The target is the arginine repressor from an Oscillospiraceae bacterium.

Target sequence: MTKSNRLMLIKDIVENNTISTQQDLMNYLSEHGFEITQATVSRDMKELGLTKALNENGVYCYRLPKSASTNEVISKFRRIFRESVISLKISGNIVIIKCFTGMGNAACEALDIMEFEQILGTIAGDNTIFAVVESADKGEELISELNKLLGV

Starting minibinder sequence: SDDEREFREIQEYAGRFLNIVQAFLDGDDERIEEYRERIREADADELADVLDDAFDDARDASDDDAFLRLLRSFKDNIKAELERYRRRRRQ

The predicted pose of the binder on its target:
């Protein structure tokens, strides 16, 4: 069975049943003839963007997000950026992003995929990204957005 | 010692790599903890194996070539640090 078919089945299960645990979902999949690992189910649930929330009956269960596709794509690149970056600084209209040695290009590609409006362009070295912004005010906006990604 | 400190830093780097892969292992607490334990207990050869195994999990779970290329770059950077560590030990 393909990955696409498995994801469709998980989606159908969550939409039509009250699934409160990952084990509940695995039990439903087993009943439908799927023998898959907990790691695979966990990855599938993350790809679909499943989150726990109260349903209309007040039961805490997994729900599909209202808009899943863009957030799923970007979340992977957010993680790469977050784990690559040491610090942020600003000098005029340049935001300086310091990275672990060897990670500048990878972090910069992740940054580019996130398509921040404030960024006019980037240059990456081995451990540093320069992100050019239109003004110091736009640089402060960008710093604020990037700090959210870094968990500060 | 300096060798022990350097290797611990590489282990921490491997932990950061695992944080990225964790997105593909979320809800699999046993497998996540297994990888973290392997990282903590590994020698240099075993650490390289952990990185490759964890990358294979991500590759099996994703069709996103751009993401996998960046993740491979992260892995390869850590393995380069491991090779530098190994070479210094032989001198």
């Amino acid at each position: 069975m393909t990955k696409s078919n498995r994801l469709m089945l998980i989606k159908d299960i969550v939409e039509n049943n009250t699934i409160s645990t990952q084990q509940d979902l695995m039990n439903y999949l087993s009943e439908h003839g799927f023998e898959i690992t907990q790691a695979t189910v966990s990855r599938d649930m993350k790809e679909l963007g499943l989150t726990k929330a109260l349903n209309e009956n007040g039961v805490y269960c997994y729900r599909l997000p209202k808009s899943a596709s863009t957030n799923e794509v970007i979340s992977k690149f957010r993680r790469i950026f977050r784990e690559s970056v040491i610090s942020l600084k600003i000098s005029g209209n340049i935001v300086i992003i310091k990275c672990f040695t060897g990670m500048g290009n990878a972090a910069c590609e992740a940054l580019d995929i996130m398509e921040f409006e404030q960024i006019l362009g980037t240059i990456a070295g081995d451990n540093t990204i320069f992100a050019v912004v239109e003004s110091a005010d736009k640089g402060e906006e960008l710093i604020s957005e990037l700090n959210k990604l870094l968990g500060v | 010692s300096d060798d022990e400190r350097e290797f611990r830093e590489i282990q921490e780097y491997a932990g950061r790599f695992l944080n990225i892969v964790q997105a593909f292992l979320d809800g699999d607490d046993e497998r996540i903890e297994e990888y973290r334990e392997r990282i903590r207990e590994a020698d240099a050869d075993e650490l390289a194996d952990v990185l490759d195994d964890a990358f294979d999990d991500a590759r099996d779970a994703s069709d996103d070539d751009a993401f996998l290329r960046l993740l491979r770059s992260f892995k390869d950077n850590i393995k380069a640090e491991l090779e530098r560590y190994r070479r210094r030990r032989r001198q």

All the structures and effects described here are computational predictions about the binding interface, and none has been measured.

Trial 1 makes the change E81->N in helix 4 of the binder, where the glutamate has no consistent contact with the target. Predicted binding is essentially unchanged. The new asparagine only brushes target T101, and the binder settles into a somewhat different pose. Position 81 seems to lie at the rim of the interface, where trading a negative charge for a neutral amide matters little. The starting design remains the current lead.

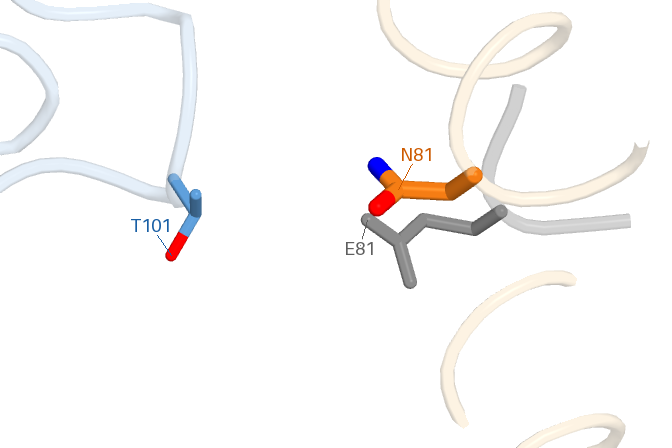
E81->N is shown near target T101, with the old side chain in gray, the new one in orange and target residues in blue. Each close-up shows one of several predicted models, with close polar atoms joined by dashes; the text counts only contacts that most of the models share.

Trial 2 tries L70->V, also in helix 4. The binder's leucine rests against target F77, I80, A106 and E109, a mostly nonpolar patch. Predicted binding is greatly reduced, and the change is dropped. The variant cannot be placed reliably on the target, so there are no new contacts to read. Valine is still hydrophobic, but it is shorter and branches next to the backbone, which also makes it less comfortable in a helix. The patch probably needs leucine's reach as well as its nonpolar character.

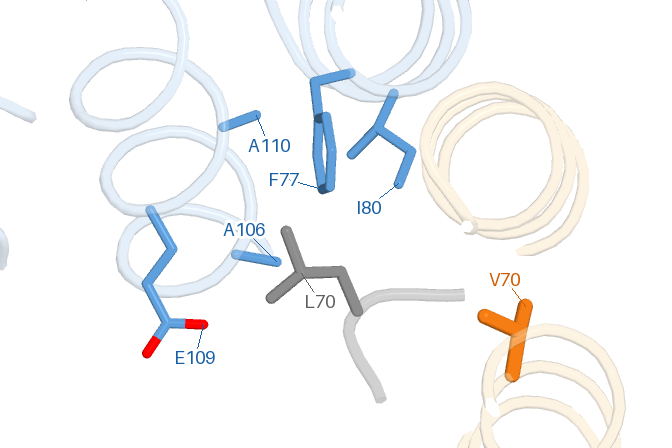
L70->V is laid onto the earlier pose among target F77, I80, A106, E109 and A110.

Trial 3 combines R16->L in helix 1 with A61->V in helix 3. The binder's R16 lies against target E83 and F100 and forms a salt bridge with E83, while A61 makes no regular contact. The pair sharply reduces predicted binding and is set aside. No dependable binding arrangement emerges. Loss of the salt bridge is the natural suspect, since leucine cannot answer the charge of target E83. However, a bulkier residue at 61 could also disturb the binder's own fold, and this trial cannot separate the two.

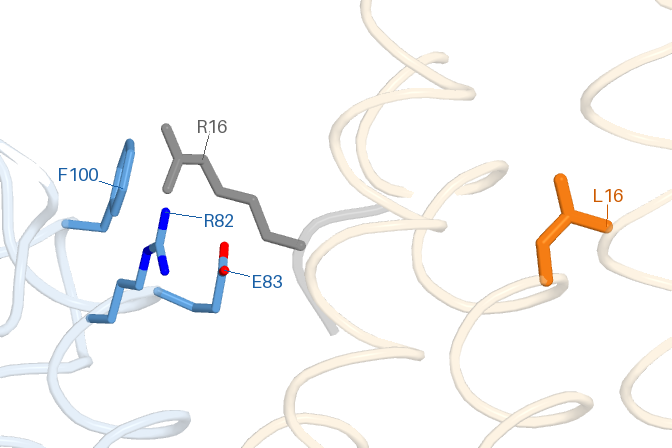
R16->L is laid onto the earlier pose beside target R82, E83 and F100.

In trial 4 the change is F74->Q, replacing a ring in binder helix 4 that leans on target E83 and M103. Predicted binding is reduced by a wide margin, so the phenylalanine stays. Where the variant would sit is uncertain. A broad aromatic face is a good partner for methionine and for the carbon stem of a glutamate. Glutamine is narrower and polar, and it likely covers that surface poorly.

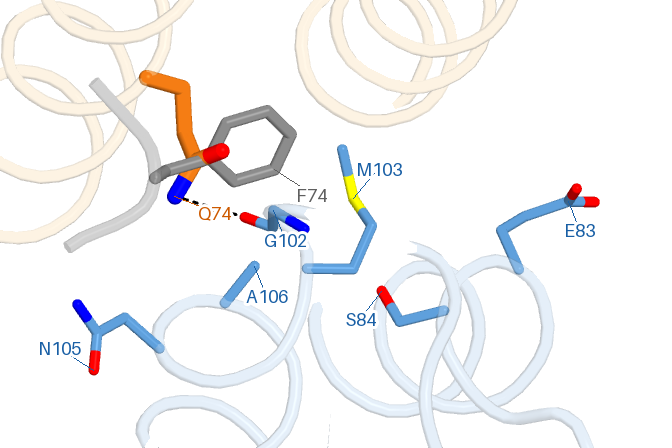
F74->Q is shown with target E83, S84, G102, M103, N105 and A106.

Trial 5 pairs R16->L with F74->G. Both original binder residues touch target E83, with the arginine also reaching F100 and the phenylalanine reaching M103. The result is a large reduction in predicted binding, and neither change is kept. The prediction offers no trustworthy placement. Glycine removes the side chain altogether and tends to loosen a helix, while leucine removes the charge. Either could be enough, so their shares of the loss are unknown.

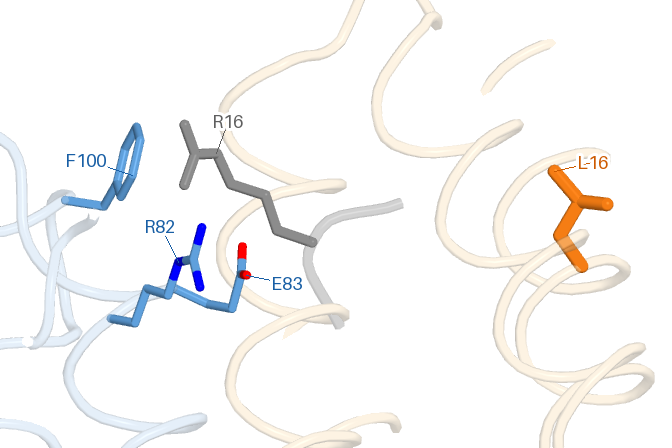
R16->L is overlaid on the earlier pose, with target R82, E83 and F100 drawn.

Trial 6 introduces F24->R in helix 1, where the binder's phenylalanine lies along target K76. Predicted binding stays about the same, and the current lead is retained. The pose shifts, and the arginine ends up close to K76, one positive charge beside another. That might be expected to cost something, and the contacts do not explain why it doesn't. Both side chains are long and flexible, so perhaps they can turn their charges toward solvent. The ring at 24 appears to be dispensable.

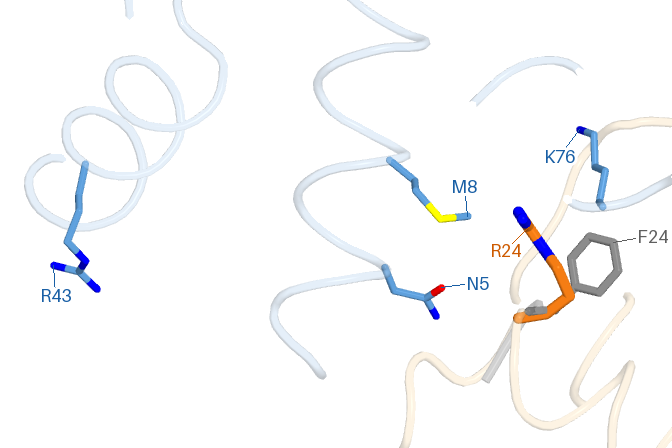
F24->R is shown with target N5, M8, R43 and K76.

Trial 7 makes the change G27->V in the loop after binder helix 1. The glycine has no lasting contact with the target. Here predicted binding is reduced, and the change is discarded. The valine makes no lasting contact either, but the pose moves: binder F24 gains a contact with target R79, while binder F67 loses its contact with target F77. Glycine can adopt backbone angles that valine cannot, so the substitution may reshape the loop and alter how the helices meet the target.

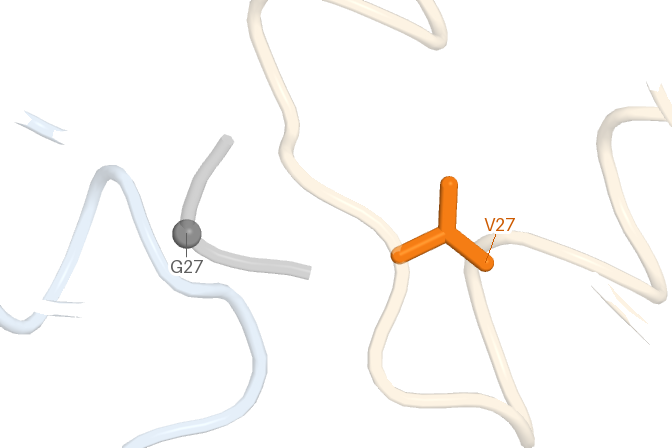
G27->V is shown with the old binder laid onto the new pose and no target residue near enough to draw.

Trial 8 brings together I20->P in helix 1 and N77->L in helix 4. The binder's I20 nestles among target R79, I80 and E83, and its N77 sits against target G102 and M103. Predicted binding is heavily reduced, and both changes are left behind. The complex is too uncertain to inspect. Proline lacks the backbone NH that a helix uses for hydrogen bonding, so it could distort helix 1 just where it meets the target. Leucine may also suit the target's loop less well than asparagine, but its effect is not isolated.

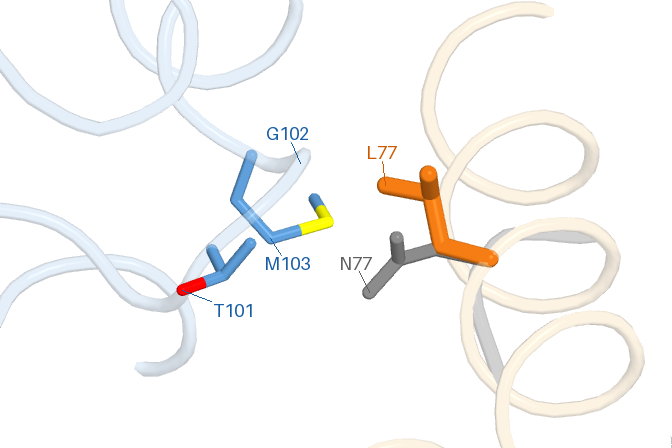
N77->L is laid onto the earlier pose next to target T101, G102 and M103.

Trial 9 tries A23->D in helix 1, where the binder's small alanine touches target R79. Predicted binding is improved, and this design becomes the current lead. The aspartate forms a salt bridge with R79, and elsewhere binder D64, already paired by charge with target K76, now also lies snugly against it. The likely reason for the gain is that alanine was close to the arginine but had nothing to offer its charge. A short acidic side chain turns that proximity into an attraction.

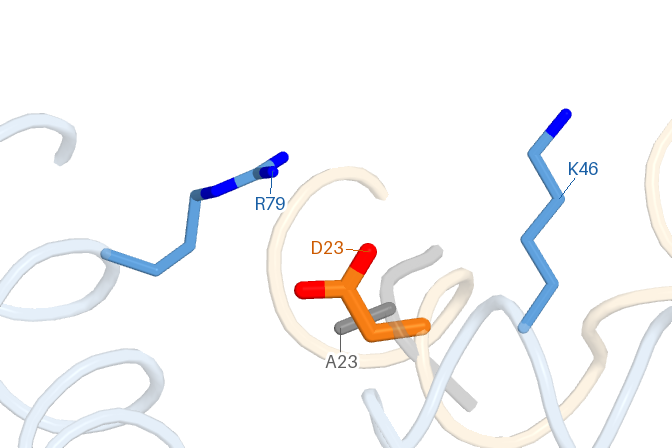
A23->D is shown with target K46 and R79.

Trial 10, built on the design carrying D23, changes two neighbors in helix 4, L70->Q and L71->M. In the current lead, binder L70 contacts target F77, I80, A106, E109 and A110, while L71 only grazes target I80. A large reduction in predicted binding follows, so the pair is not adopted. The glutamine still meets F77, I80 and A106 and forms a hydrogen bond with E109, but it loses A110. The methionine makes no regular contact, and binder D64 loses its close fit against target K76. The new hydrogen bond probably cannot repay the cost of placing a polar amide on a nonpolar patch, although the change at 71 may contribute too.

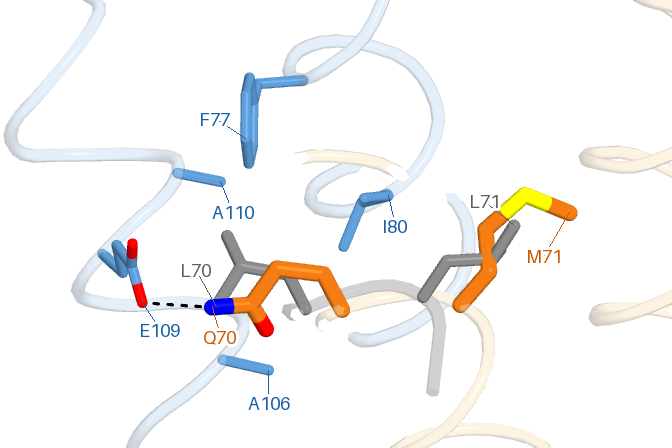
L70->Q and L71->M are shown with target F77, I80, A106, E109 and A110.

Trial 11 combines F74->L and E81->A in helix 4. The binder's phenylalanine rests on target E83 and M103, and its glutamate lightly touches target T101. With these changes predicted binding is reduced, and the current lead stands. Leucine keeps M103 and picks up A106 but no longer meets E83. The alanine has no contact, and binder N77 loses its hold on target M103. Since position 81 tolerated a substitution in trial 1, the lost ring is the likelier cause, though that is unproven. Leucine seems to supply the hydrophobicity without the breadth to span the same surface.

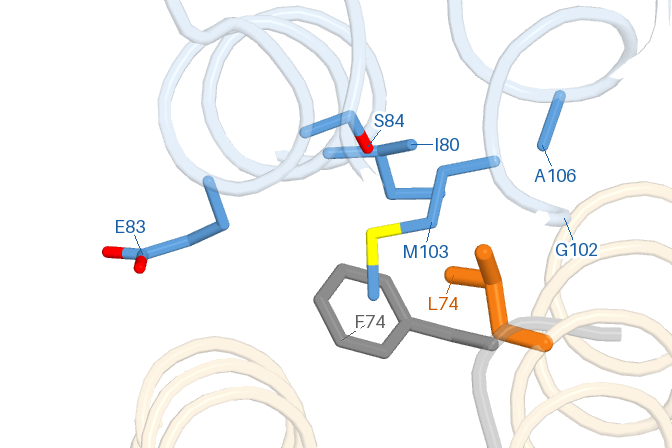
F74->L is shown among target I80, E83, S84, G102, M103 and A106.

Trial 12 makes S73->M and I78->V, again in helix 4. The binder's serine just reaches target A106, and its isoleucine has no consistent contact. Together they improve predicted binding, and both are carried into the new current lead. The methionine makes a full contact with A106, while the valine stays off the target. A longer nonpolar side chain plausibly extends the hydrophobic surface beside binder L70. Still, the changes came together, and an effect of V78 on the binder's internal packing cannot be excluded.

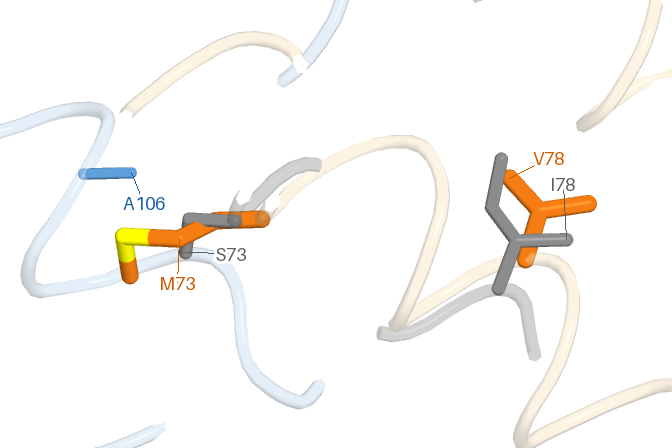
S73->M and I78->V are shown with target A106.

In trial 13 the change is F67->W, in helix 4 of the design now carrying D23, M73 and V78. The binder's phenylalanine fits against target K76, F77 and I80. Predicted binding is reduced, so F67 is retained. Tryptophan touches the same target residues, and the contacts alone do not account for the loss. Its larger ring system may simply fit less neatly into a space that phenylalanine already fills.

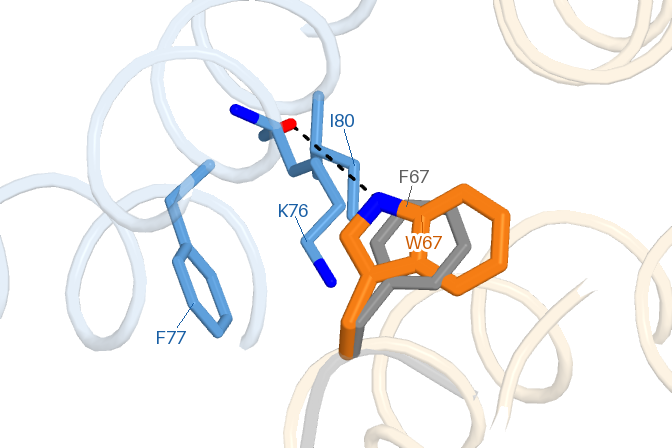
F67->W is shown by target K76, F77 and I80, with the old binder laid onto the new pose.

Trial 14 applies F67->Q and L70->E together. These binder residues share target F77 and I80, with F67 also touching K76 and L70 extending to A106, E109 and A110. Predicted binding is drastically reduced, and the pair is rejected. No convincing bound arrangement is found. Both changes put polar groups where nonpolar ones covered the target, and the glutamate would also bring a negative charge near target E109. These are plausible costs, but the trial cannot rank them.

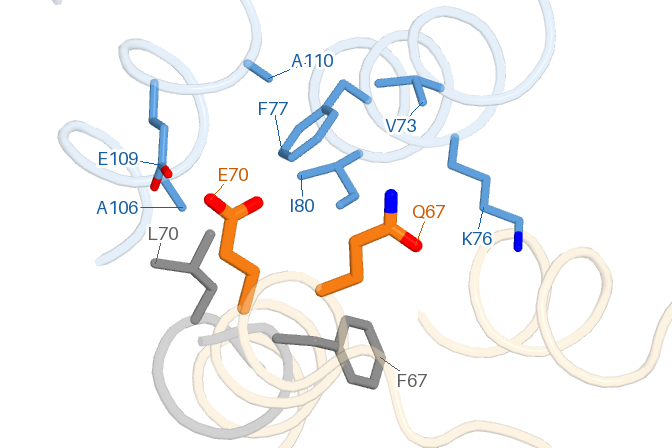
L70->E and F67->Q are shown with target V73, K76, F77, I80, A106, E109 and A110.

Trial 15 tests R69->M in helix 4, where the binder's arginine forms a salt bridge with target E109. The change greatly reduces predicted binding and is not kept. Methionine makes no stable contact with the target. Across the interface, binder R16 also loses a hydrogen bond that it makes to the backbone of target E83 in the current lead. Methionine has much of arginine's length but none of its charge, which suggests that the charge pair is what matters here, perhaps helping to seat the whole binder.

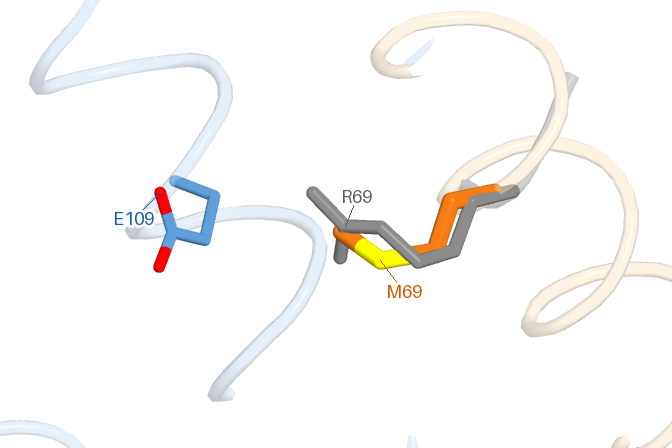
R69->M is shown beside target E109.

Trial 16 makes the single change R16->V in helix 1. The binder's arginine lies against target F100 and E83, engaging the latter through both a salt bridge and a hydrogen bond to its backbone. Predicted binding is severely reduced, and the arginine stays. The variant has no well-defined position on the target. Valine is short and uncharged, so it can reproduce neither the reach nor the polar interactions. With no second change involved, this result strengthens the suspicion that losing R16 contributed to the reductions in trials 3 and 5.

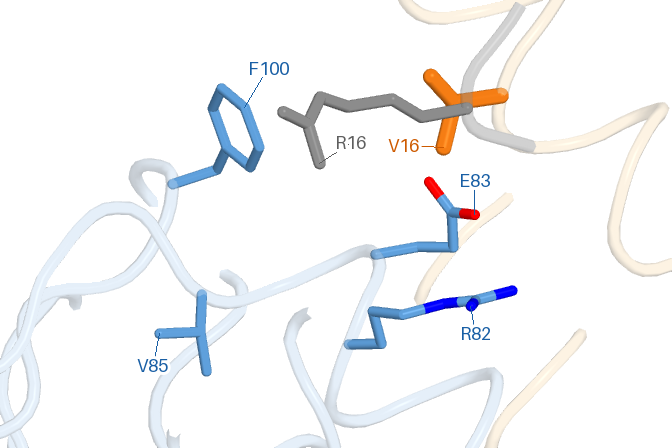
R16->V is shown with target R82, E83, V85 and F100.

Trial 17 tries A66->T in helix 4, where the binder's alanine touches target F77. Predicted binding is improved, and the threonine joins D23, M73 and V78 in the current lead. It touches the same F77 and gains no new partner, so the contacts give no clear explanation. Its somewhat larger side chain may fill the space beside the ring more completely.

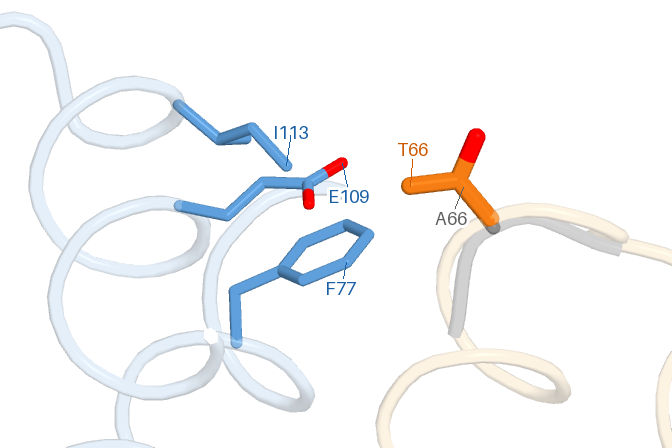
A66->T is shown with target F77, E109 and I113.

Trial 18 pairs I20->Y in helix 1 with F74->V in helix 4. The binder's I20 sits among target R79, I80 and E83, and its F74 now contacts target E83, S84 and M103. Predicted binding is reduced steeply, and neither change is taken up. The binder's placement becomes unreliable. Tyrosine may crowd the space that isoleucine fitted, while valine would leave much of the ring's surface uncovered. The latter agrees with the other trials at 74, but the two effects cannot be told apart.

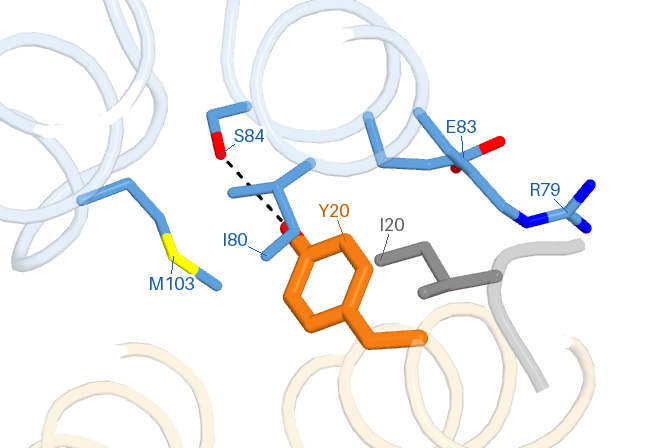
I20->Y is shown among target R79, I80, E83, S84 and M103.

The best design overall is the one from trial 17, which carries A23->D, A66->T, S73->M and I78->V. Its predicted binding is greatly improved over the start, and its interface is modelled with confidence.

Final minibinder sequence: SDDEREFREIQEYAGRFLNIVQDFLDGDDERIEEYRERIREADADELADVLDDAFDDARDASDDDTFLRLLRMFKDNVKAELERYRRRRRQ

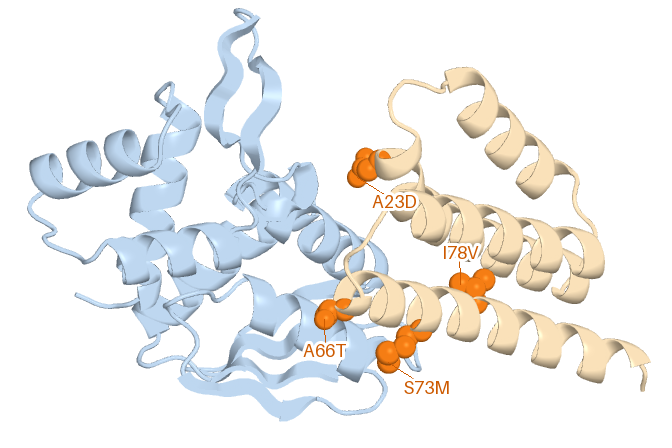
The final complex is shown with the target in pale blue, the binder in pale orange and the side chains that differ from the start as orange spheres.

Against this target, the predictions favor a well-fitted nonpolar center, presented by binder helices 1 and 4 to target F77, I80, M103 and A106. Leucine is preferred at binder position 70 and phenylalanine at 67 and 74. Isoleucine at 20 belongs to the same center, although it was replaced only alongside other changes. Next to these, the predictions favor threonine at 66 against target F77, and methionine at 73 against target A106 in combination with valine at 78.

Around that center, they favor complementary charges: binder R16 with target E83, binder R69 with target E109, and binder D23 with target R79. The final model also has binder D64 paired with target K76, Y13 against target F100, and N19 and N77 forming hydrogen bonds to target E83 and the backbone of target T101, though no trial isolates their contributions. Binder positions 24 and 81 look more tolerant. The predictions argue against making the central residues smaller or polar, enlarging F67 to tryptophan, removing the charge at 16 or 69, and replacing the loop glycine at 27 with a branched residue such as valine.